# Designing a nanobody against 4-oxalocrotonate tautomerase

Target, 4-oxalocrotonate tautomerase from Bacillaceae: MPLVKVYLKNRIGIDKQSIAINLRNIMQKVLHVPLQDGPVMFLEIEESNWFMPEGWDEEFVFVEVLMFPGRKKETKETLIVEFTAAISQSLNISKNSIITTLHEPHLDNWGIRGGKQASSVGINFDLEV

Starting nanobody: QVQLQESGGGLVQAGGSLRLSCAASGNTISTYLMGWYRQAPGKERELVASINSNGGTYYADSVKGRFTISRDNAKNTVYLQMNSLKPEDTAVYYCAALDARGWGGVILLPDDVQYWGQGTQVTVSS

This is the structural model for those sequences.
């Protein structure tokens, strides 16, 4: 069950719904999660809170993914490549302006199903991708 | 709003087979984590088998290899095929359901169960 946070400067004209659909489709293909799993949340930062180093432009995007551990290195590489390509194409920005991080908290550290640890609900069988 | 009705229980000789059915009404269960519990006299209810919306399954060690859970979403029904039955399998069998969303997992914990069936008696004679 991945959770995706997309941080970007607040600006007009972004088709966030189309981007979210694309990212969920990538997660289904690459992570073998059911379609419509994986919330995508946009965190739009006001210009007064947006401070980029010189040479970084206002088109910078940071993607934070929280996911269950256990996927292969190659699967995670593919996820990063495809997220970067999809965001670059959708926003018409350089791939060099996109940073994606993958976070894999231990199953004991996921609270799901109304407050159960993910380790108690039998997740491991689904993570062999 | 989901009602669960079990059927297919009865008396069977050791080594025999039964197929339990759990028909759901009031809502579709295609996205639900479905399971079978059983309760023998004087014992606590135990999870026997479960199946999630993606087809992932769990079996208790005591039934693994003998019981098979399956679902038919078109009929809104879950089945438990019970083969090589033993006297120790004698219990009331309960269908259980949880709308687990897309969060995964195959373990249907008793505190999570949203809907219980009324139960069907299975008796295995020696």
């Amino acid at each position: 069950m991945p959770l995706v946070k997309v941080y970007l400067k607040n600006r007009i004209g972004i088709d966030k719904q189309s981007i979210a659909i694309n990212l969920r489709n990538i997660m289904q293909k690459v992570l073998h999660v059911p379609l419509q799993d994986g919330p995508v949340m946009f965190l739009e930062i006001e210009e007064s809170n947006w401070f980029m180093p010189e040479g970084w432009d206002e088109e910078f995007v940071f993607v934070e993914v929280l996911m269950f551990p256990g996927r292969k290195k190659e699967t995670k590489e593919t996820l990063i490549v495809e997220f970067t390509a999809a965001i670059s194409q959708s926003l018409n920005i350089s791939k060099n302006s996109i940073i994606t991080t993958l976070h894999e908290p231990h199953l004991d550290n996921w609270g799901i199903r109304g407050g159960k640890q993910a380790s108690s609900v039998g997740i491991n069988f689904d993570l062999e991708v | 709003q989901v009602q669960l009705q079990e059927s297919g229980g009865g008396l069977v000789q050791a080594g025999g087979s039964l197929r339990l059915s759990c028909a759901a009404s009031g809502n579709t269960i295609s996205t639900y984590l479905m399971g079978w519990y059983r309760q023998a006299p004087g014992k606590e209810r135990e999870l026997v088998a479960s199946i999630n919306s993606n087809g992932g399954t769990y079996y208790a060690d005591s039934v693994k290899g003998r019981f098979t859970i399956s679902r038919d979403n078109a009929k809104n029904t879950v089945y438990l095929q019970m083969n090589s039955l033993k006297p120790e399998d004698t219990a009331v069998y309960y269908c259980a359901a949880l709308d687990a969303r897309g969060w995964g997992g195959v373990i249907l914990l008793p505190d999570d169960v949203q809907y219980w069936g009324q139960g069907t008696q299975v008796t295995v004679s020696s």

Numbering is sequential along each chain, rather than by an antibody scheme. Nothing here is measured in a lab: structures and outcomes alike are computed.

The site is mostly loops, including the target's Met1, Pro34 and positively charged Arg113 and Lys116. The nanobody reaches it mainly through CDR3, where every swap lies except those at 33 (CDR1) and 52 to 56 (CDR2). Each round modifies the current lead, initially the starting nanobody.

## Round 1: Gly105Ser + Leu109Ile + Asp111Tyr + Asp112Ser

What do these swaps do to binding?

Prediction: They weaken it. The lead's Asp112 forms salt bridges with target Arg113 and Lys116, and its Leu109 packs against that lysine. The variant has no reliable pose, but removing two acids near positive charges is a plausible cost.

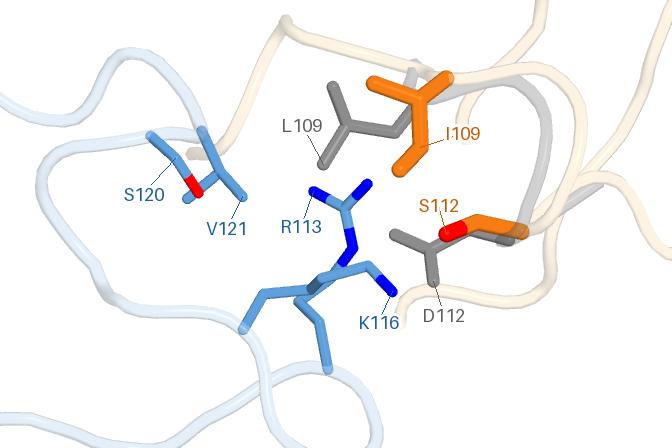
Asp112Ser and Leu109Ile on the lead's pose near target Arg113 and Lys116, with old side chains gray, new ones orange and target residues blue. Throughout, dashed lines are the polar contacts of just the one model drawn; the text follows the consensus of the predictions, so the two can differ.

## Round 2: Gly56Arg + Leu98Tyr + Gly102Ser + Leu109Gln

Is the binder improved by this set?

Prediction: It appears not; binding worsens, and the model cannot place the variant with confidence. Of the replaced residues, only Leu109 makes firm contact. Polar glutamine may suit the hydrocarbon stem of target Lys116 less well.

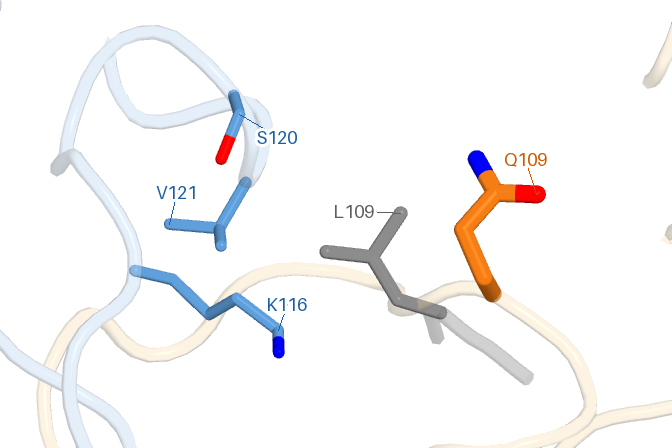
Leu109Gln on the lead's pose near target Lys116, Ser120 and Val121.

## Round 3: Asn52Arg + Asn54Val + Ala100Gly + Gly104Arg

If the current lead acquires these swaps, which way does binding move?

Prediction: Downward, most likely. The lead's Asn54 rests on target Pro34, while its Ala100 and Gly104 graze target Arg113. No dependable pose emerges, though an arginine at 104 might repel Arg113.

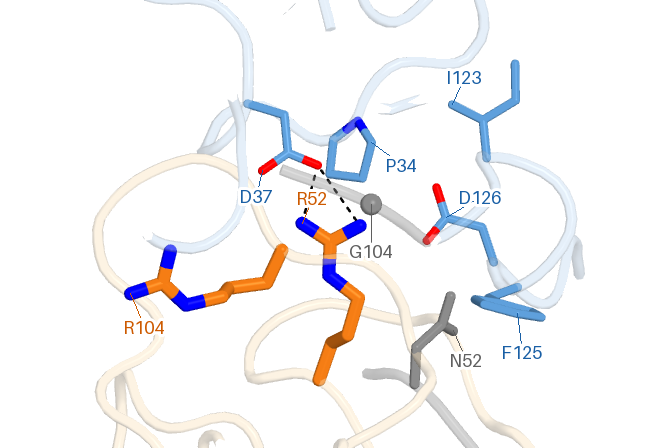
Gly104Arg and Asn52Arg near target Pro34, Asp37 and Ile123.

## Round 4: Asn52Leu + Asn54Ser + Trp103Phe

For binding, is this variant a gain, a loss or neutral?

Prediction: A loss, with its placement uncertain. The lead's Trp103 packs against target Met1. Phenylalanine stays aromatic but offers less surface, which may matter, as may shortening Asn54 beside target Pro34.

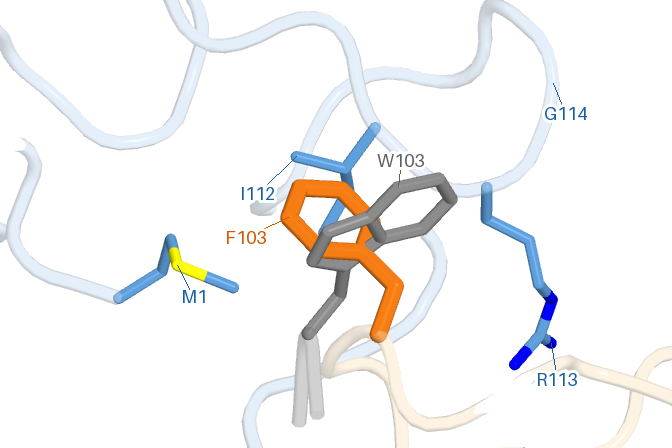
Trp103Phe near target Met1, Ile112 and Arg113.

## Round 5: Asn54Tyr + Gly102Met + Ile107Thr + Leu109His

Are these swaps likely to make the binder stickier?

Prediction: No, likely less sticky. The lead's Ile107 packs on target Val121, and its backbone hydrogen-bonds to target Val121 and Arg113. The new pose is unresolved, but threonine and histidine make two hydrophobic contact positions more polar, possibly loosening the fit.

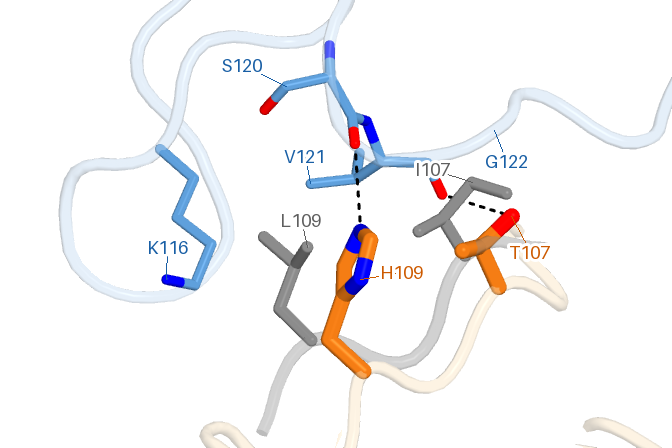
Ile107Thr and Leu109His near target Lys116 and Val121.

## Round 6: Ala100Trp + Trp103Met + Gly104Val + Gly105Leu

How does binding respond to this combination?

Prediction: It weakens, and no convincing pose remains. The ring that meets target Met1 is gone, and three small residues at the interface become bulky, perhaps distorting CDR3.

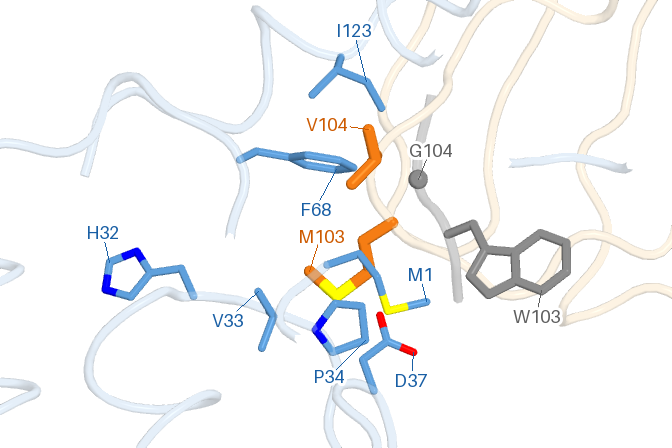
Trp103Met and Gly104Val on the lead's pose near target Met1, Pro34 and Asp37.

## Round 7: Leu33Val + Gly102Asp + Asp112Glu

Do these swaps improve the binder?

Prediction: It appears so, by a large margin. The binder's Arg101 gains a salt bridge with target Asp37 and a hydrogen bond to the backbone of target Gln36, while its Trp103 now packs on Asp37. Glu112 keeps the bridge to target Arg113 and the packing on Lys116, but loses the second bridge.

The binder's Val33 makes no steady contact, and its Asp102 lies near target Asp37, a like charge. The swapped residues' contacts do not explain the gain, so the loop may have settled differently. All three swaps pass into the current lead.

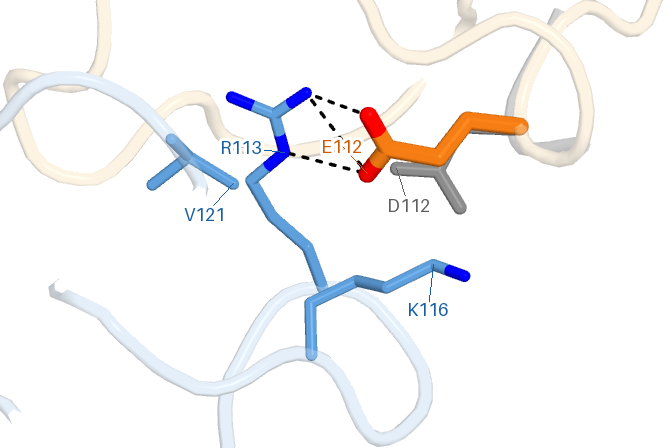
Asp112Glu near target Arg113, Lys116 and Val121.

## Round 8: Asn54Tyr + Arg101Gln + Leu109Tyr

With these swaps added, where does binding go?

Prediction: Sharply downward, most likely. Tyr54 packs on target Pro34 and Phe125 and hydrogen-bonds to Asp37. Tyr109 still meets target Lys116 and adds a hydrogen bond to the Ser120 backbone.

However, neutral Gln101 loses the arginine's links to target Gln36 and Asp37. The binder's Trp103 also leaves target Ile112, and its Asp111 loses a bridge to target Lys116. These losses seem to outweigh the additions.

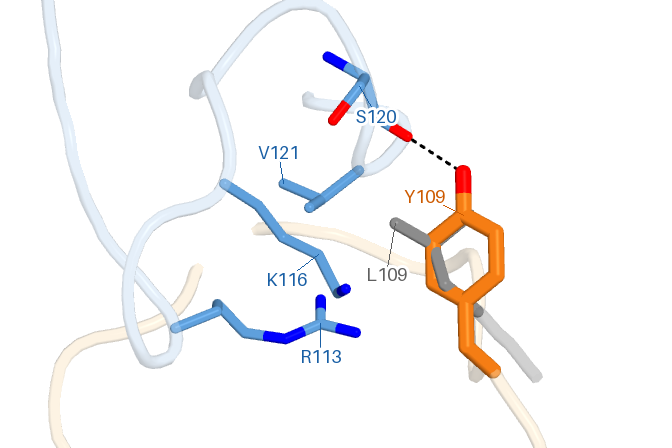
Leu109Tyr near target Lys116 and Ser120.

## Round 9: Asn52Phe + Asn54Ile + Gly104Tyr

Does this variant count as a binding gain, a loss or neutral?

Prediction: A large loss, without a trustworthy pose. The lead's Gly104 brushes target Asp37, Gly122, Ile123 and Phe125, where a rigid ring may not fit. The two asparagines make little or no contact.

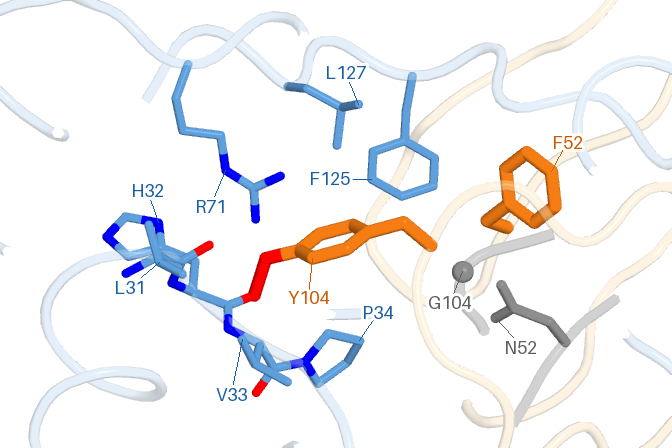
Gly104Tyr and Asn52Phe near target His32, Pro34 and Phe125.

## Round 10: Leu98Val + Val106Leu + Ile107Val + Asp111Ser

Is this set likely to give a stickier binder?

Prediction: No, likely far less sticky, and the docking is uncertain. The lead's Val106 and Ile107 pair backbone to backbone with target Val121, and even modest shape changes might disturb that. Serine also cannot replace Asp111's salt bridge to target Lys116.

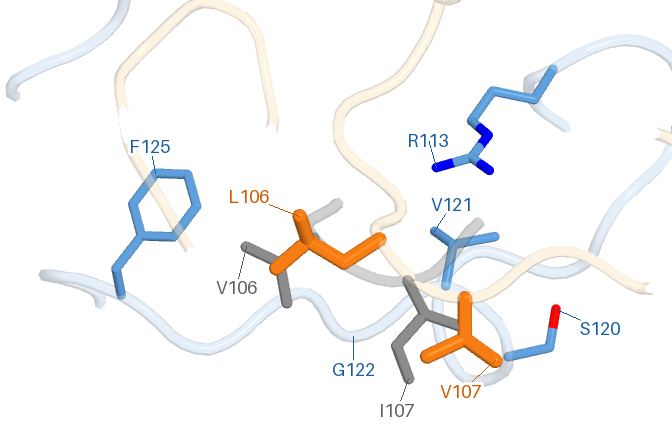
Ile107Val and Val106Leu on the lead's pose near target Val121 and Gly122.

## Round 11: Asn54Thr + Asp99Glu + Gly104Glu + Pro110Leu

What effect do these swaps have on binding?

Prediction: They strengthen it. Where glycine only skims the surface, Glu104 packs on target Phe68 and Ile123, hydrogen-bonds to the Met1 backbone and pairs its own backbone with Asn124. Its long, polar-tipped side chain seems to fit despite the like charge of target Asp37.

Thr54 still just grazes target Pro34, and Glu99 and Leu110 make no steady contact. The binder's Leu98 and Asp102 now pack on target Arg113, and Asp102 also on Ile112. Its Arg101 loses both bonds and its Trp103 leaves target Met1. Glu104 is the likeliest contributor, though never tested alone. All four swaps join the current lead.

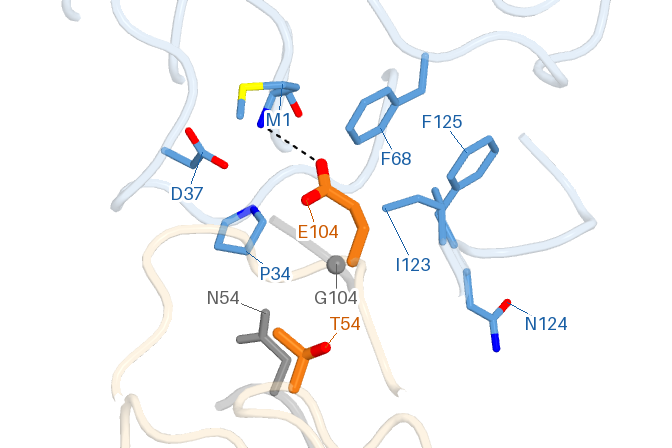
Gly104Glu and Asn54Thr near target Met1, Pro34, Phe68 and Ile123.

## Round 12: Arg101Tyr + Ile107Leu + Leu109Met + Asp111Tyr

Is this a better binder?

Prediction: It appears not; binding worsens greatly and no pose is secure. Arg101 has no steady contact to lose by now. Likelier causes are removing Asp111's bridge to target Lys116 and reshaping the side chains against that lysine and target Val121.

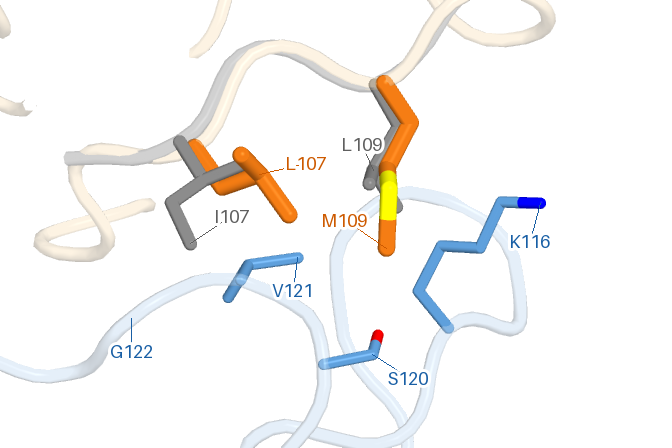
Ile107Leu and Leu109Met on the lead's pose near target Lys116 and Val121.

## Round 13: Val33Thr + Glu104Phe + Gly105Lys + Leu109Asn

Suppose the current lead takes these swaps: which way does binding shift?

Prediction: Far downward, most likely, with no clear docking. Phenylalanine lacks Glu104's hydrogen-bonding tip. The lead's Gly105 bonds through its backbone to target Arg113, where lysine would add both bulk and a like charge.

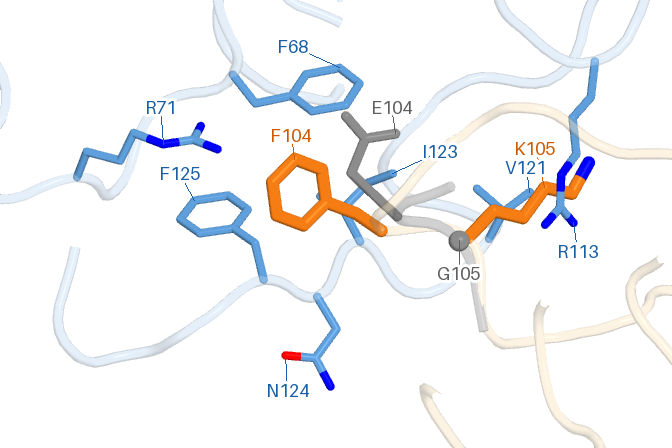
Glu104Phe and Gly105Lys on the lead's pose near target Phe68, Arg113 and Ile123.

## Round 14: Leu98Val + Asp102Glu + Glu104Asp + Gly105Asn

Is the effect on binding a gain, a loss or neutral?

Prediction: A large loss, and the pose is doubtful. Charge is preserved, so geometry may be responsible. The lead's Asp102 bridges to target Arg113, which Leu98 and Gly105 also contact, and a shorter acid at 104 may not reach target Met1.

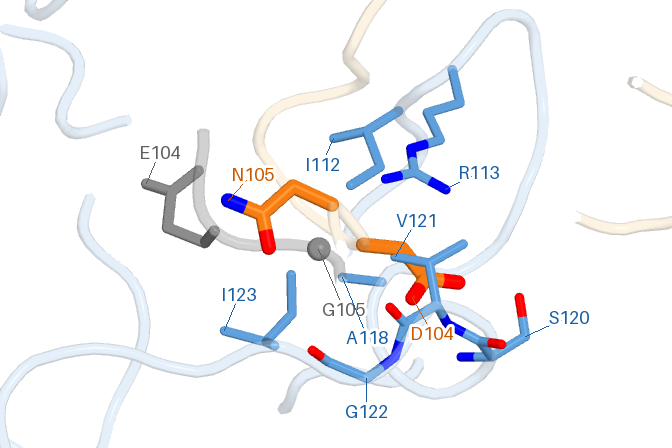
Glu104Asp and Gly105Asn on the lead's pose near target Arg113 and Ile123.

## Round 15: Thr54Ser + Leu98His + Gly105Leu

Should these swaps make the binder stickier?

Prediction: No, likely much less sticky. With the placement unsettled, the cause is unclear. Histidine may spoil Leu98's packing on target Arg113, or leucine may crowd Gly105's backbone bond to it.

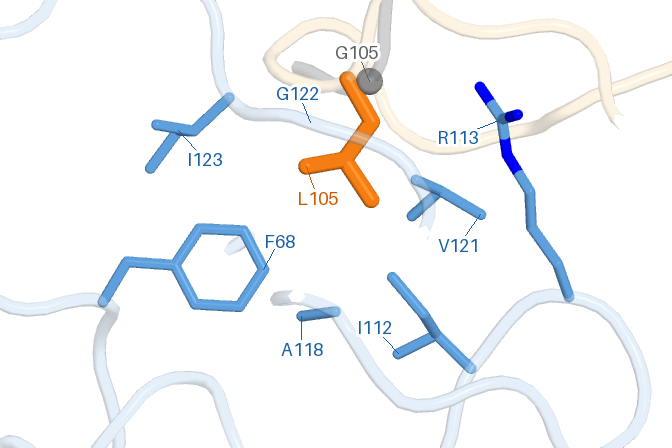
Gly105Leu near target Ile112, Arg113 and Val121.

## Round 16: Glu104Phe + Gly105Tyr + Val106Tyr + Ile107Trp

What do these four aromatic swaps do to binding?

Prediction: They weaken it severely, leaving no credible pose. All four lead residues make backbone hydrogen bonds, variously to target Arg113, Val121, Gly122 and Asn124. Consecutive rings probably prevent so close an approach.

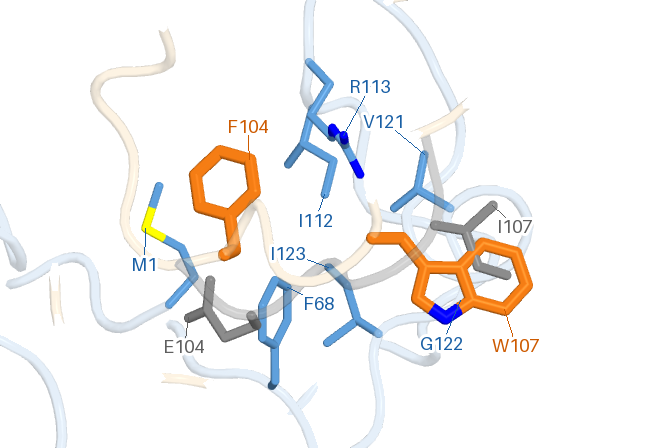
Glu104Phe and Ile107Trp near target Met1, Phe68 and Val121.

## Round 17: Asp102Glu + Gly105Asn + Asp111Ser

Does this trio improve the binder?

Prediction: It appears not; binding falls steeply and the model finds no firm placement. Ser111 cannot form a salt bridge with target Lys116, while the larger residues at 102 and 105 may upset the fit around target Arg113.

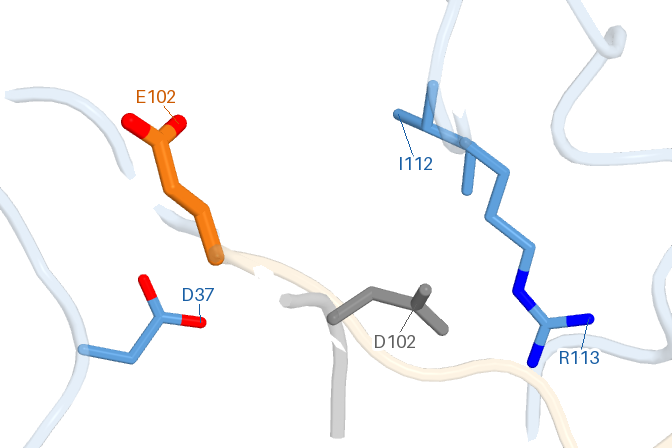
Asp102Glu on the lead's pose near target Asp37, Ile112 and Arg113.

## What this target wants

The best design, from round 11, carries Leu33Val + Asn54Thr + Asp99Glu + Gly102Asp + Gly104Glu + Pro110Leu + Asp112Glu. It is predicted to bind far better than the start, with moderate confidence in its interface.

Final sequence: QVQLQESGGGLVQAGGSLRLSCAASGNTISTYVMGWYRQAPGKERELVASINSTGGTYYADSVKGRFTISRDNAKNTVYLQMNSLKPEDTAVYYCAALEARDWEGVILLLDEVQYWGQGTQVTVSS

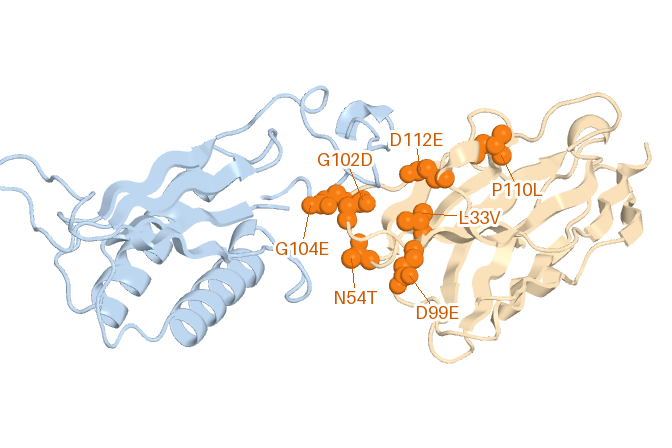
The final complex, with the target pale blue, the binder pale orange and side chains that differ from the start as orange spheres.

The predictions favor a CDR3 that lies backbone to backbone with the target. Compact, hydrophobic Val106 and Ile107 follow target Val121 and Gly122, while Glu104 packs on target Phe68 and Ile123 and bonds to Met1 and Asn124. The broad ring of Trp103 covers target His32, Val33, Pro34, Asp37 and Phe125.

They also favor acids facing the target's positive charges: Asp102 and Glu112 at Arg113, and Asp111 at Lys116. The binder's Leu98 and Leu109 add hydrophobic packing against Arg113 and Lys116, respectively.

The predictions argue against any side chain at Gly105, rings at 104 to 107, removing those acids, and even conservative swaps at 103, 106, 107 or 109. Because every round combines several swaps, these preferences remain inferences.